Antibody recognition of a HIRAN domain

The site on this HIRAN domain-containing protein, from a marine sediment metagenome, mixes aromatic rings, exposed backbone and charges of both signs. An antibody Fv must cover the nonpolar parts while providing partners for any polar groups it takes away from water. All structures and binding outcomes here are model predictions, not measurements.

Target sequence: MSAIESAIVGIKFHPGSHDKLLETKDGEPVALVRQPDNKYDPNAVACEIDGQMCGFVPADQAKTLAPDIDAGRRVTATLHGYNKLTIEVKDEPDRAAAE

Starting Fv: VH: EVKLHQSGAELVNPGASVKISCKAPGYNLFLYENEWVKQRPGHGLEWIGEIEPSYGMTNYNEKFKDKATFTADTSSNTAYMQLSSLTSDDSAVYYCAKNDLQYWGQGTTVTVSS VL: DIELTQSPSSMYASLGERVTITCKASQDVRRSLNWFQQKPGKSPKTLIYHSTKLMDGVPSRFSGSGSGQDYSLIISSLEFEDMGIYYCLQYYGSVDTFGGGTKLELK

Backbone model:
């Protein structure tokens, strides 16, 4: 289970986000940016495209992703269908470090 | 299938307030925005506004900003809309909706008596 | 607010007929437009999102088209269960707005 189907929420609350998502092609990368100082959710994971804030990963999925990101695991996301994400969480590249 | 369950019909006096609840059994309420829609008998649909419950962000149709207040309670997985200072114009069916309007509640009829 | 004007407000059509319902926006909504069906006594049901994309489980006789300010919902061959009221909605603006509805009745 290497992929999680997710979404971007809160799009309308960020200036320019709707237009940015309308112009972004399926398969384009979405940067997942941790906000540990977010006053409403210490697990918050922001979604950025070309450096532009577009919204958040839903809070209950962010709860599981934030520890993985904070632990240095490789977490990547790609956009499809305007506001849908495929998120992949990968193991550390070096399996020998576990020994 | 996910179904939104709304609280039951309300018969209320003018000037009173009501609070309509919306639960999503089997679906995490906080995954997507919760939206509210008004439908008066014989009229169309009016979008009241939305709440993003993870971070508490709200957006009200200006027409309803002094009428409706949205809240969400994470401990009970429930979204709420309070309607205040009720008049006969507020008599309607009110829907909650979720996930880009894919899932709709059954509606809550509010009747403001004379 | 962005206004949506639906046409016609009501119509009669026969089984098997091709039905077209239109929605005109007061400004470009960049295909940020959905179509809903509401049967008597029921909640609305989403048919089409983003102007042209069919929701899962919606019969293929339904389709959507349009861009800019002009959008259409098409039923290629009307069936008995298609009676009801059809609405468009735009979500491009900060405030979503619905069209006034089109009541579809069988002859």
């Amino acid at each position: 289970m290497s992929a999680i189907e997710s979404a971007i929420v809160g799009i309308k609350f960020h200036p320019g986000s709707h237009d940015k998502l309308l112009e972004t092609k399926d398969g384009e990368p979405v940067a997942l940016v941790r906000q540990p100082d977010n006053k409403y959710d210490p697990n918050a994971v922001a979604c950025e495209i070309d450096g532009q804030m577009c919204g958040f990963v839903p809070a209950d999925q962010a709860k599981t992703l934030a520890p993985d990101i904070d632990a240095g695991r490789r977490v990547t996301a790609t956009l499809h269908g305007y506001n849908k994400l495929t998120i992949e969480v990968k193991d550390e590249p070096d399996r020998a470090a576990a020994e | 299938e996910v179904k939104l369950h709304q609280s039951g019909a309300e018969l209320v006096n003018p000037g009173a307030s009501v609070k309509i609840s919306c639960k999503a059994p089997g679906y995490n309420l906080f995954l997507y925005e919760n939206e509210w829609v008004k439908q008066r008998p014989g009229h169309g649909l009016e979008w009241i506004g939305e709440i993003e419950p993870s971070y508490g962000m709200t957006n009200y149709n200006e027409k309803f900003k002094d009428k409706a207040t949205f809240t969400a309670d994470t401990s009970s997985n429930t979204a709420y809309m309070q309607l205040s200072s009720l008049t006969s114009d507020d008599s309607a069916v009110y829907y909650c909706a979720k996930n880009d309007l894919q899932y709709w509640g059954q509606g809550t009829t509010v009747t403001v008596s004379s | 607010d962005i206004e949506l004007t639906q046409s016609p407000s009501s119509m009669y059509a026969s089984l098997g007929e091709r039905v077209t319902i239109t929605c005109k926006a007061s400004q470009d909504v960049r295909r940020s437009l959905n179509w809903f069906q509401q049967k008597p006594g029921k909640s609305p049901k989403t048919l089409i999102y983003h102007s042209t994309k069919l929701m899962d489980g919606v019969p293929s006789r339904f389709s959507g088209s349009g861009s800019g300010q002009d959008y259409s919902l098409i039923i290629s061959s009307l069936e008995f269960e298609d009676m009801g009221i059809y609405y468009c909605l735009q979500y491009y603006g900060s405030v979503d707005t619905f069209g006034g509805g089109t009541k579809l009745e069988l002859k």

Numbering is sequential along each chain. Antibody residues carry the label VH or VL, and unlabelled residues belong to the target. Each step is compared with the template, the best design up to that point.

1. Lysine in place of VH Tyr55 ranks lower than the starting design. In the template, this CDR-H2 tyrosine lies against Asp41 and Phe56; with lysine, no reliable binding pose emerges. A possible charge pair with Asp41 seems a poor substitute for a broad ring.

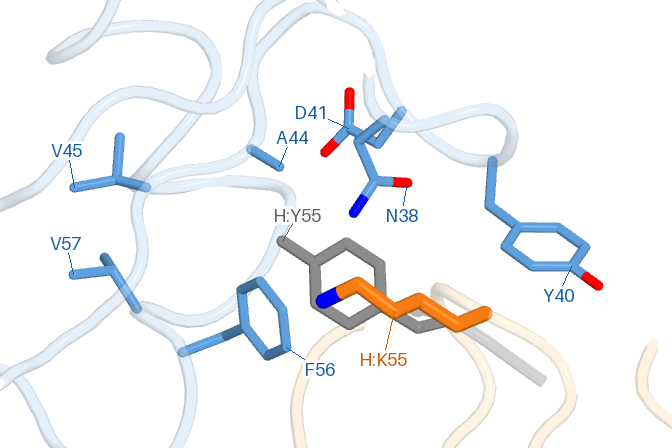
Lysine in place of VH Tyr55, overlaid on the template's pose near Asp41 and Phe56, with the old side chain gray, the new one orange and target residues blue. Here and below, any dashes link polar atoms that lie close in one sampled model; the text counts only contacts that most of the models share.

2. Tryptophan in place of VH Tyr55 is predicted to be neutral. The indole keeps the contacts with Asp41 and Phe56 and reaches Ala44 and Ala59, while VH Glu50 gains a salt bridge to Lys12. The site appears to accept a larger ring without rewarding it, and the template stands.

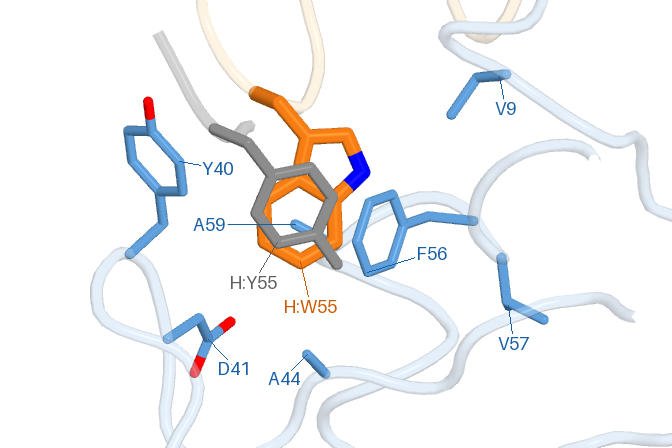
Tryptophan in place of VH Tyr55, beside Asp41, Ala44, Phe56 and Ala59.

3. Phenylalanine in place of VH Tyr32, with arginine in place of VH Ser54, underperforms badly in silico. The tyrosine, in CDR-H1, rests on Ala7, and the serine, in CDR-H2, hydrogen-bonds to the backbone of Ala59. The variant has no dependable pose. Arginine may crowd the target, but the lost tyrosine hydroxyl could also matter.

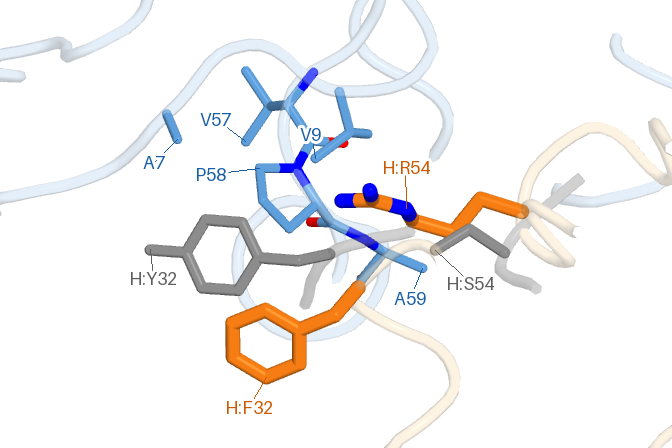
Phenylalanine in place of VH Tyr32 and arginine in place of VH Ser54, overlaid on the template's pose near Ala7 and Ala59.

4. Histidine in place of VH Tyr55, with threonine in place of VL Ser32, ranks lower. The template has tyrosine against Asp41 and Phe56 and the CDR-L1 serine hydrogen-bonded to His18; the variant cannot be placed with confidence. A smaller, more polar ring may cover Phe56 poorly, though either mutation could be responsible.

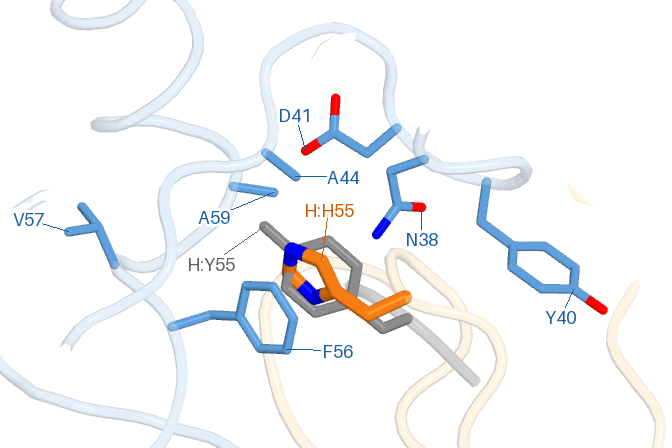
Histidine in place of VH Tyr55, near Tyr40, Asp41 and Phe56.

5. Histidine in place of VH Asn28 leaves the ranking about level. The CDR-H1 asparagine only grazes Asp60, and histidine makes no lasting contact, suggesting that this peripheral position contributes little. The template is retained.

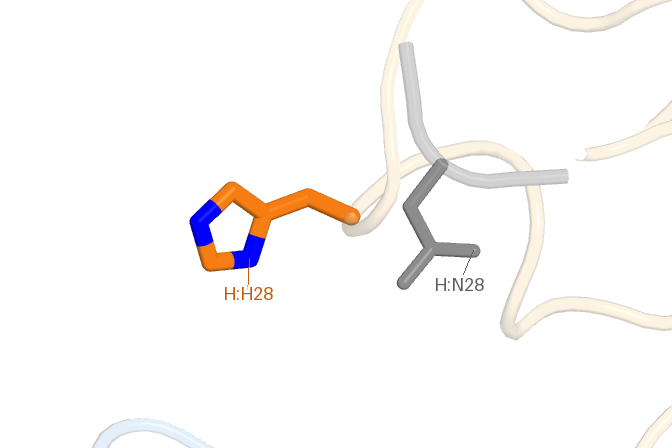
Histidine in place of VH Asn28, with the template overlaid on the new pose and no target residue close enough to draw.

6. Valine in place of VH Met57, with isoleucine in place of VH Thr58, is predicted to be deleterious. In the template's CDR-H2, methionine presses on Phe13 and threonine just brushes it. The variant yields no trustworthy pose. Short, branched valine may lack methionine's reach, but its effect is not isolated.

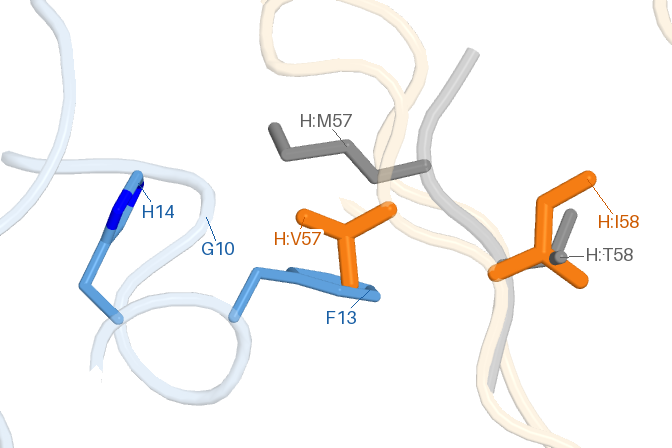
Valine in place of VH Met57 and isoleucine in place of VH Thr58, overlaid on the template's pose near Gly10, Phe13 and His14.

7. Isoleucine in place of VH Glu50, with arginine in place of VL Ser32, performs much like the template in silico. The CDR-H2 contact moves from Phe13 to Lys12. Arginine trades serine's hydrogen bond to His18 for packing along His18, Asp19 and Leu22 and a salt bridge to Asp19. However, VL Tyr91 loses His18 and VL Tyr92 loses Leu22, so gains and losses may cancel. Neither mutation is kept.

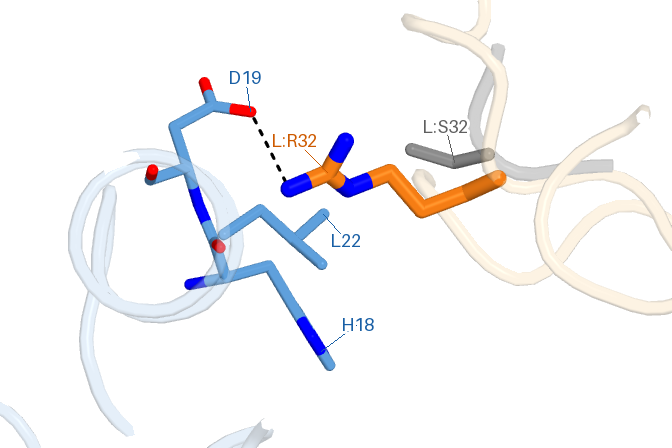
Arginine in place of VL Ser32, beside His18, Asp19 and Leu22, with the template overlaid on the new pose.

8. Glutamine in place of VH Glu50, with glycine in place of VH Ser54, ranks higher and becomes the template. Where glutamate lay against Phe13, glutamine lightly touches Lys12 and Phe13. Glycine gives up the hydrogen bond to Ala59, and VH Tyr55 gains contact with Val9. Removing a charge beside Phe13 may ease burial, or glycine may let the loop settle; their contributions cannot be separated.

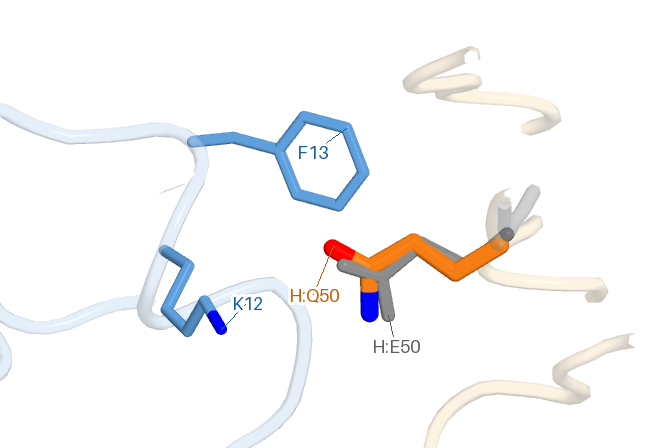
Glutamine in place of VH Glu50, beside Lys12 and Phe13.

9. With tyrosine in place of VH Phe30 and asparagine in place of VH Gly54, the design underperforms in silico. The CDR-H1 phenylalanine sits on Ala59 and Asp60, whereas tyrosine finds no steady partner. Asparagine, like glycine, only skims Ala59, and also grazes Tyr40. The pose shifts, separating VH Tyr32 from Ala7 and both VH Glu52 and VH Tyr55 from Val9. Added bulk at either position could be the cause.

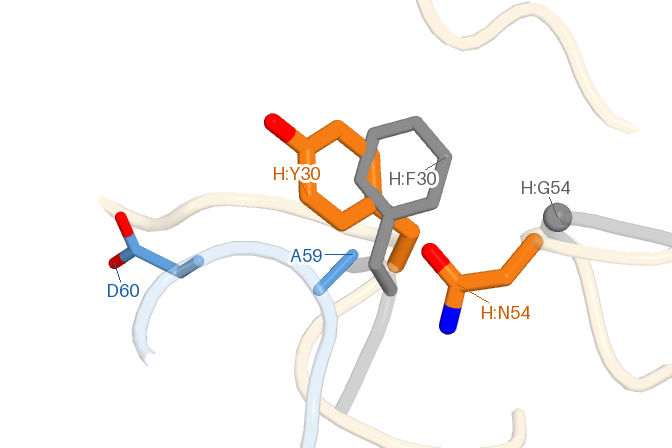
Tyrosine in place of VH Phe30 and asparagine in place of VH Gly54, near Ala59 and Asp60, with the template overlaid on the new pose.

10. Isoleucine in place of VL Ser32, with asparagine in place of VL Asp96, is predicted to be beneficial, and both enter the template. Isoleucine replaces the hydrogen bond to His18 with packing on His18 and Leu22. In CDR-L3, the salt bridge to Lys12 becomes a hydrogen bond. VL His50 also gains Tyr82, while VL Tyr92 loses Leu22. Nonpolar cover for the helix and a lower cost of dehydrating the amide are both plausible explanations.

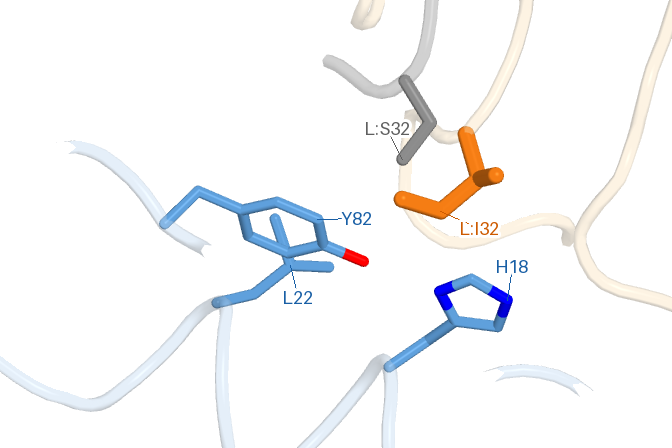
Isoleucine in place of VL Ser32, near His18, Leu22 and Tyr82.

11. Lysine in place of VH Tyr32 lowers the ranking. Tyrosine lies against Ala7, while lysine makes only glancing contact with Ala7 and Val9, and VH Tyr55 loses Pro58. A flexible, charged chain probably suits these nonpolar neighbours less well.

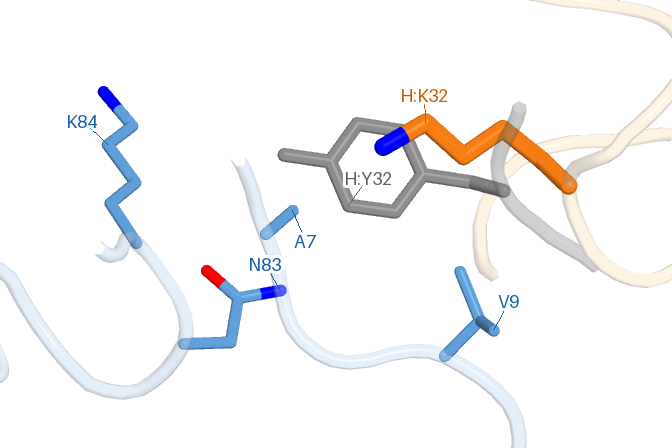
Lysine in place of VH Tyr32, near Ala7, Val9, Asn83 and Lys84.

12. Arginine in place of VH Met57 ranks far lower. In the current template, methionine lies among Phe13, Tyr40 and Phe56; arginine keeps Phe13 and Tyr40 but loses Phe56. This aromatic cluster seems to favor a neutral chain that can follow its contours.

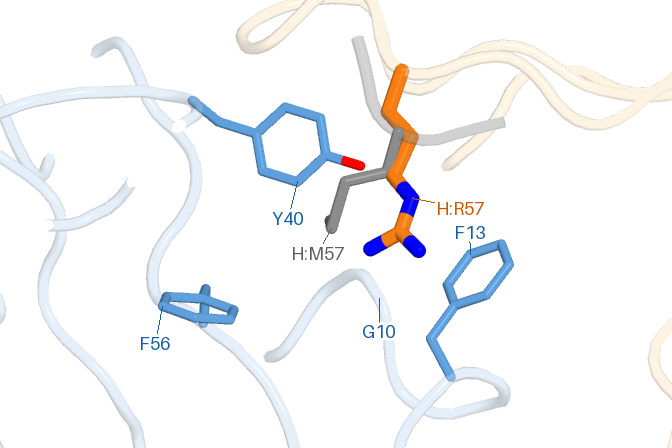
Arginine in place of VH Met57, near Phe13, Tyr40 and Phe56.

13. Tyrosine in place of VL Asn96 is predicted to be deleterious. The hydrogen bond to Lys12 gives way to packing, although VL Tyr91 gains a backbone hydrogen bond to that residue. The lysine apparently prefers a compact polar partner here.

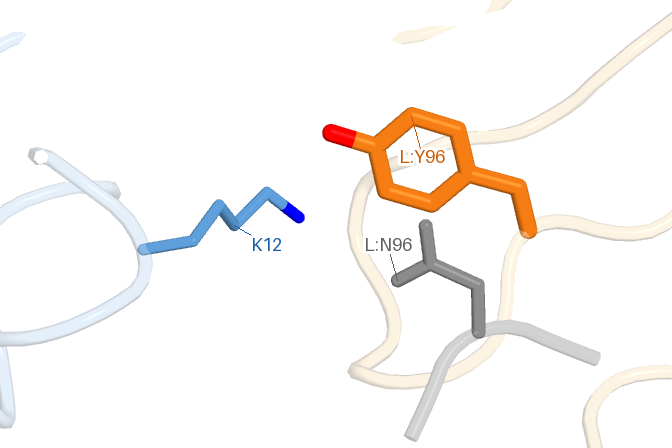
Tyrosine in place of VL Asn96, beside Lys12.

14. Isoleucine in place of VH Met57 underperforms by a wide margin in silico. It retains Phe13 and Tyr40 but misses Phe56. Elsewhere, VH Tyr27 loses Asp60, VH Gln50 loses Phe13 and VH Tyr55 loses Ala44. Since isoleucine is also nonpolar, reach and shape appear to matter as well as hydrophobicity.

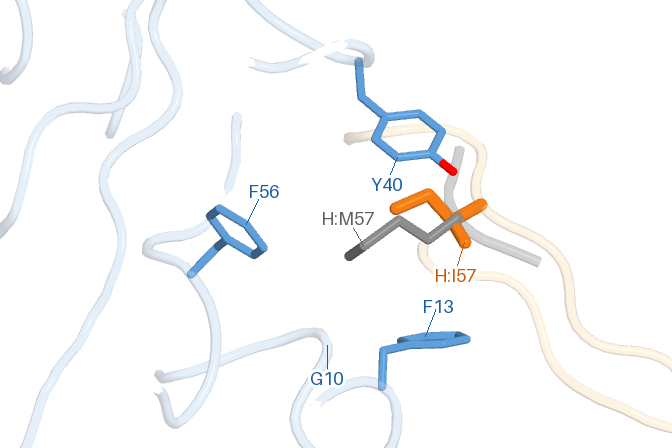
Isoleucine in place of VH Met57, near Phe13, Tyr40 and Phe56.

15. Lysine in place of VL Tyr91 sends the ranking sharply down. This CDR-L3 position keeps its backbone hydrogen bond to His18 and adds one to Lys12, while VH Tyr55 and VH Met57 both lose Tyr40. The local contacts do not explain the drop; losing the ring or bringing positive charge near Lys12 may contribute.

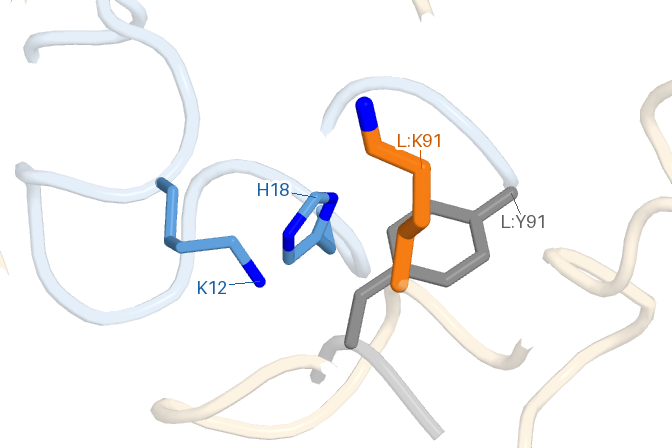
Lysine in place of VL Tyr91, near Lys12 and His18.

16. Phenylalanine in place of VH Met57 ranks lower. It preserves the contacts with Phe13, Tyr40 and Phe56 and adds Gly10. Keeping Phe56 may be why it suffers less than arginine or isoleucine, though a rigid ring presumably fits less comfortably than methionine.

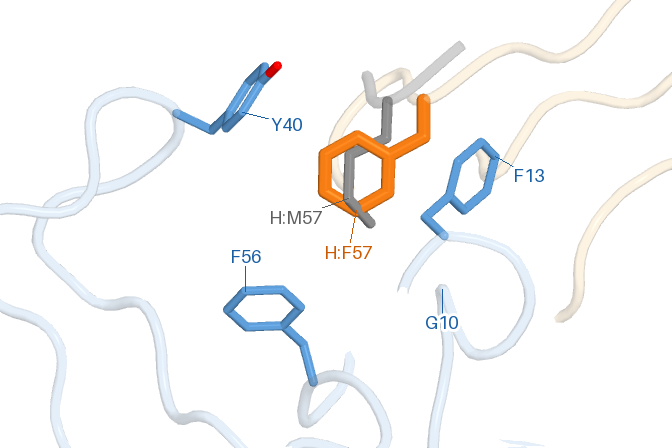
Phenylalanine in place of VH Met57, among Gly10, Phe13, Tyr40 and Phe56.

17. Phenylalanine in place of VH Leu101 outperforms the template in silico and is kept. Neither side chain at this CDR-H3 position touches the target consistently, so direct contacts cannot account for the gain. The ring might support the loop or the pairing of VH and VL.

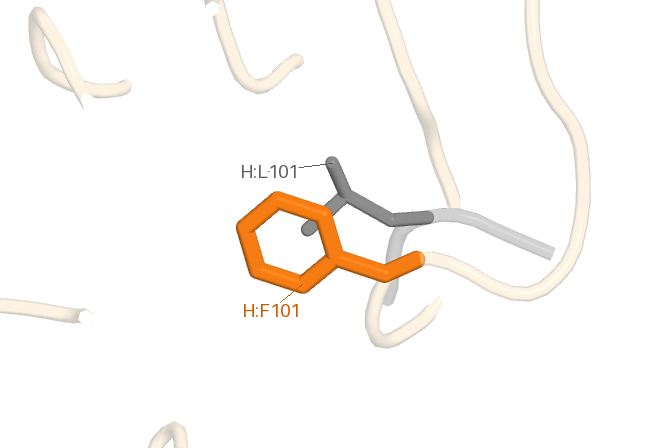
Phenylalanine in place of VH Leu101, with no target residue close enough to draw.

The design from step 17 is the best overall, ranking far above the start with a confidently predicted interface. It carries VH Gln50, VH Gly54, VH Phe101, VL Ile32 and VL Asn96.

Final Fv: VH: EVKLHQSGAELVNPGASVKISCKAPGYNLFLYENEWVKQRPGHGLEWIGQIEPGYGMTNYNEKFKDKATFTADTSSNTAYMQLSSLTSDDSAVYYCAKNDFQYWGQGTTVTVSS VL: DIELTQSPSSMYASLGERVTITCKASQDVRRILNWFQQKPGKSPKTLIYHSTKLMDGVPSRFSGSGSGQDYSLIISSLEFEDMGIYYCLQYYGSVNTFGGGTKLELK

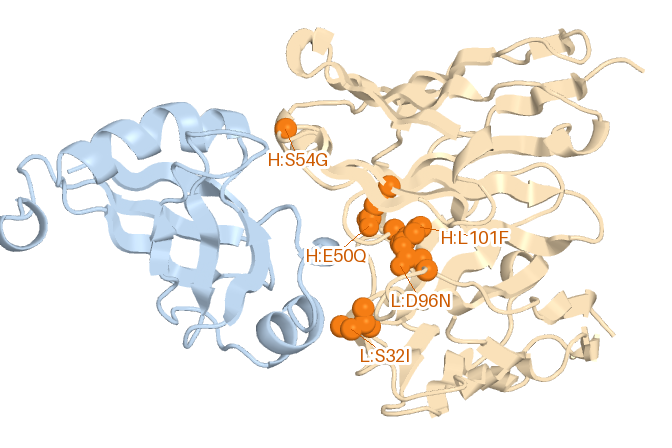
The final complex, with the target pale blue, the Fv pale orange and the side chains that differ from the start as orange spheres.

The predictions favor an interface anchored by CDR-H2: flexible, nonpolar VH Met57 among Phe13, Tyr40 and Phe56, and a large aromatic at VH position 55 across Asp41, Ala44 and Phe56. They also favor keeping the rings of VH Tyr32, on Ala7, and VL Tyr91, on His18. Neutral amides at VH position 50 and VL position 96 near Lys12, glycine at VH position 54 and isoleucine at VL position 32 on His18 and Leu22 all appear suitable, though each was tested only as part of a pair. Phenylalanine is preferred to leucine at VH position 101, apparently indirectly.

Polar contacts complete the final model: VH Glu33 to the Gly10 backbone, VH Asn99 to Asn83, VH Asp100 to His18 and VL Arg30 to Asp19. The predictions argue against lysine in place of the interface tyrosines tested, charged, branched or rigid replacements for VH Met57, tyrosine at VL position 96 and, less certainly, bulk at VH position 54.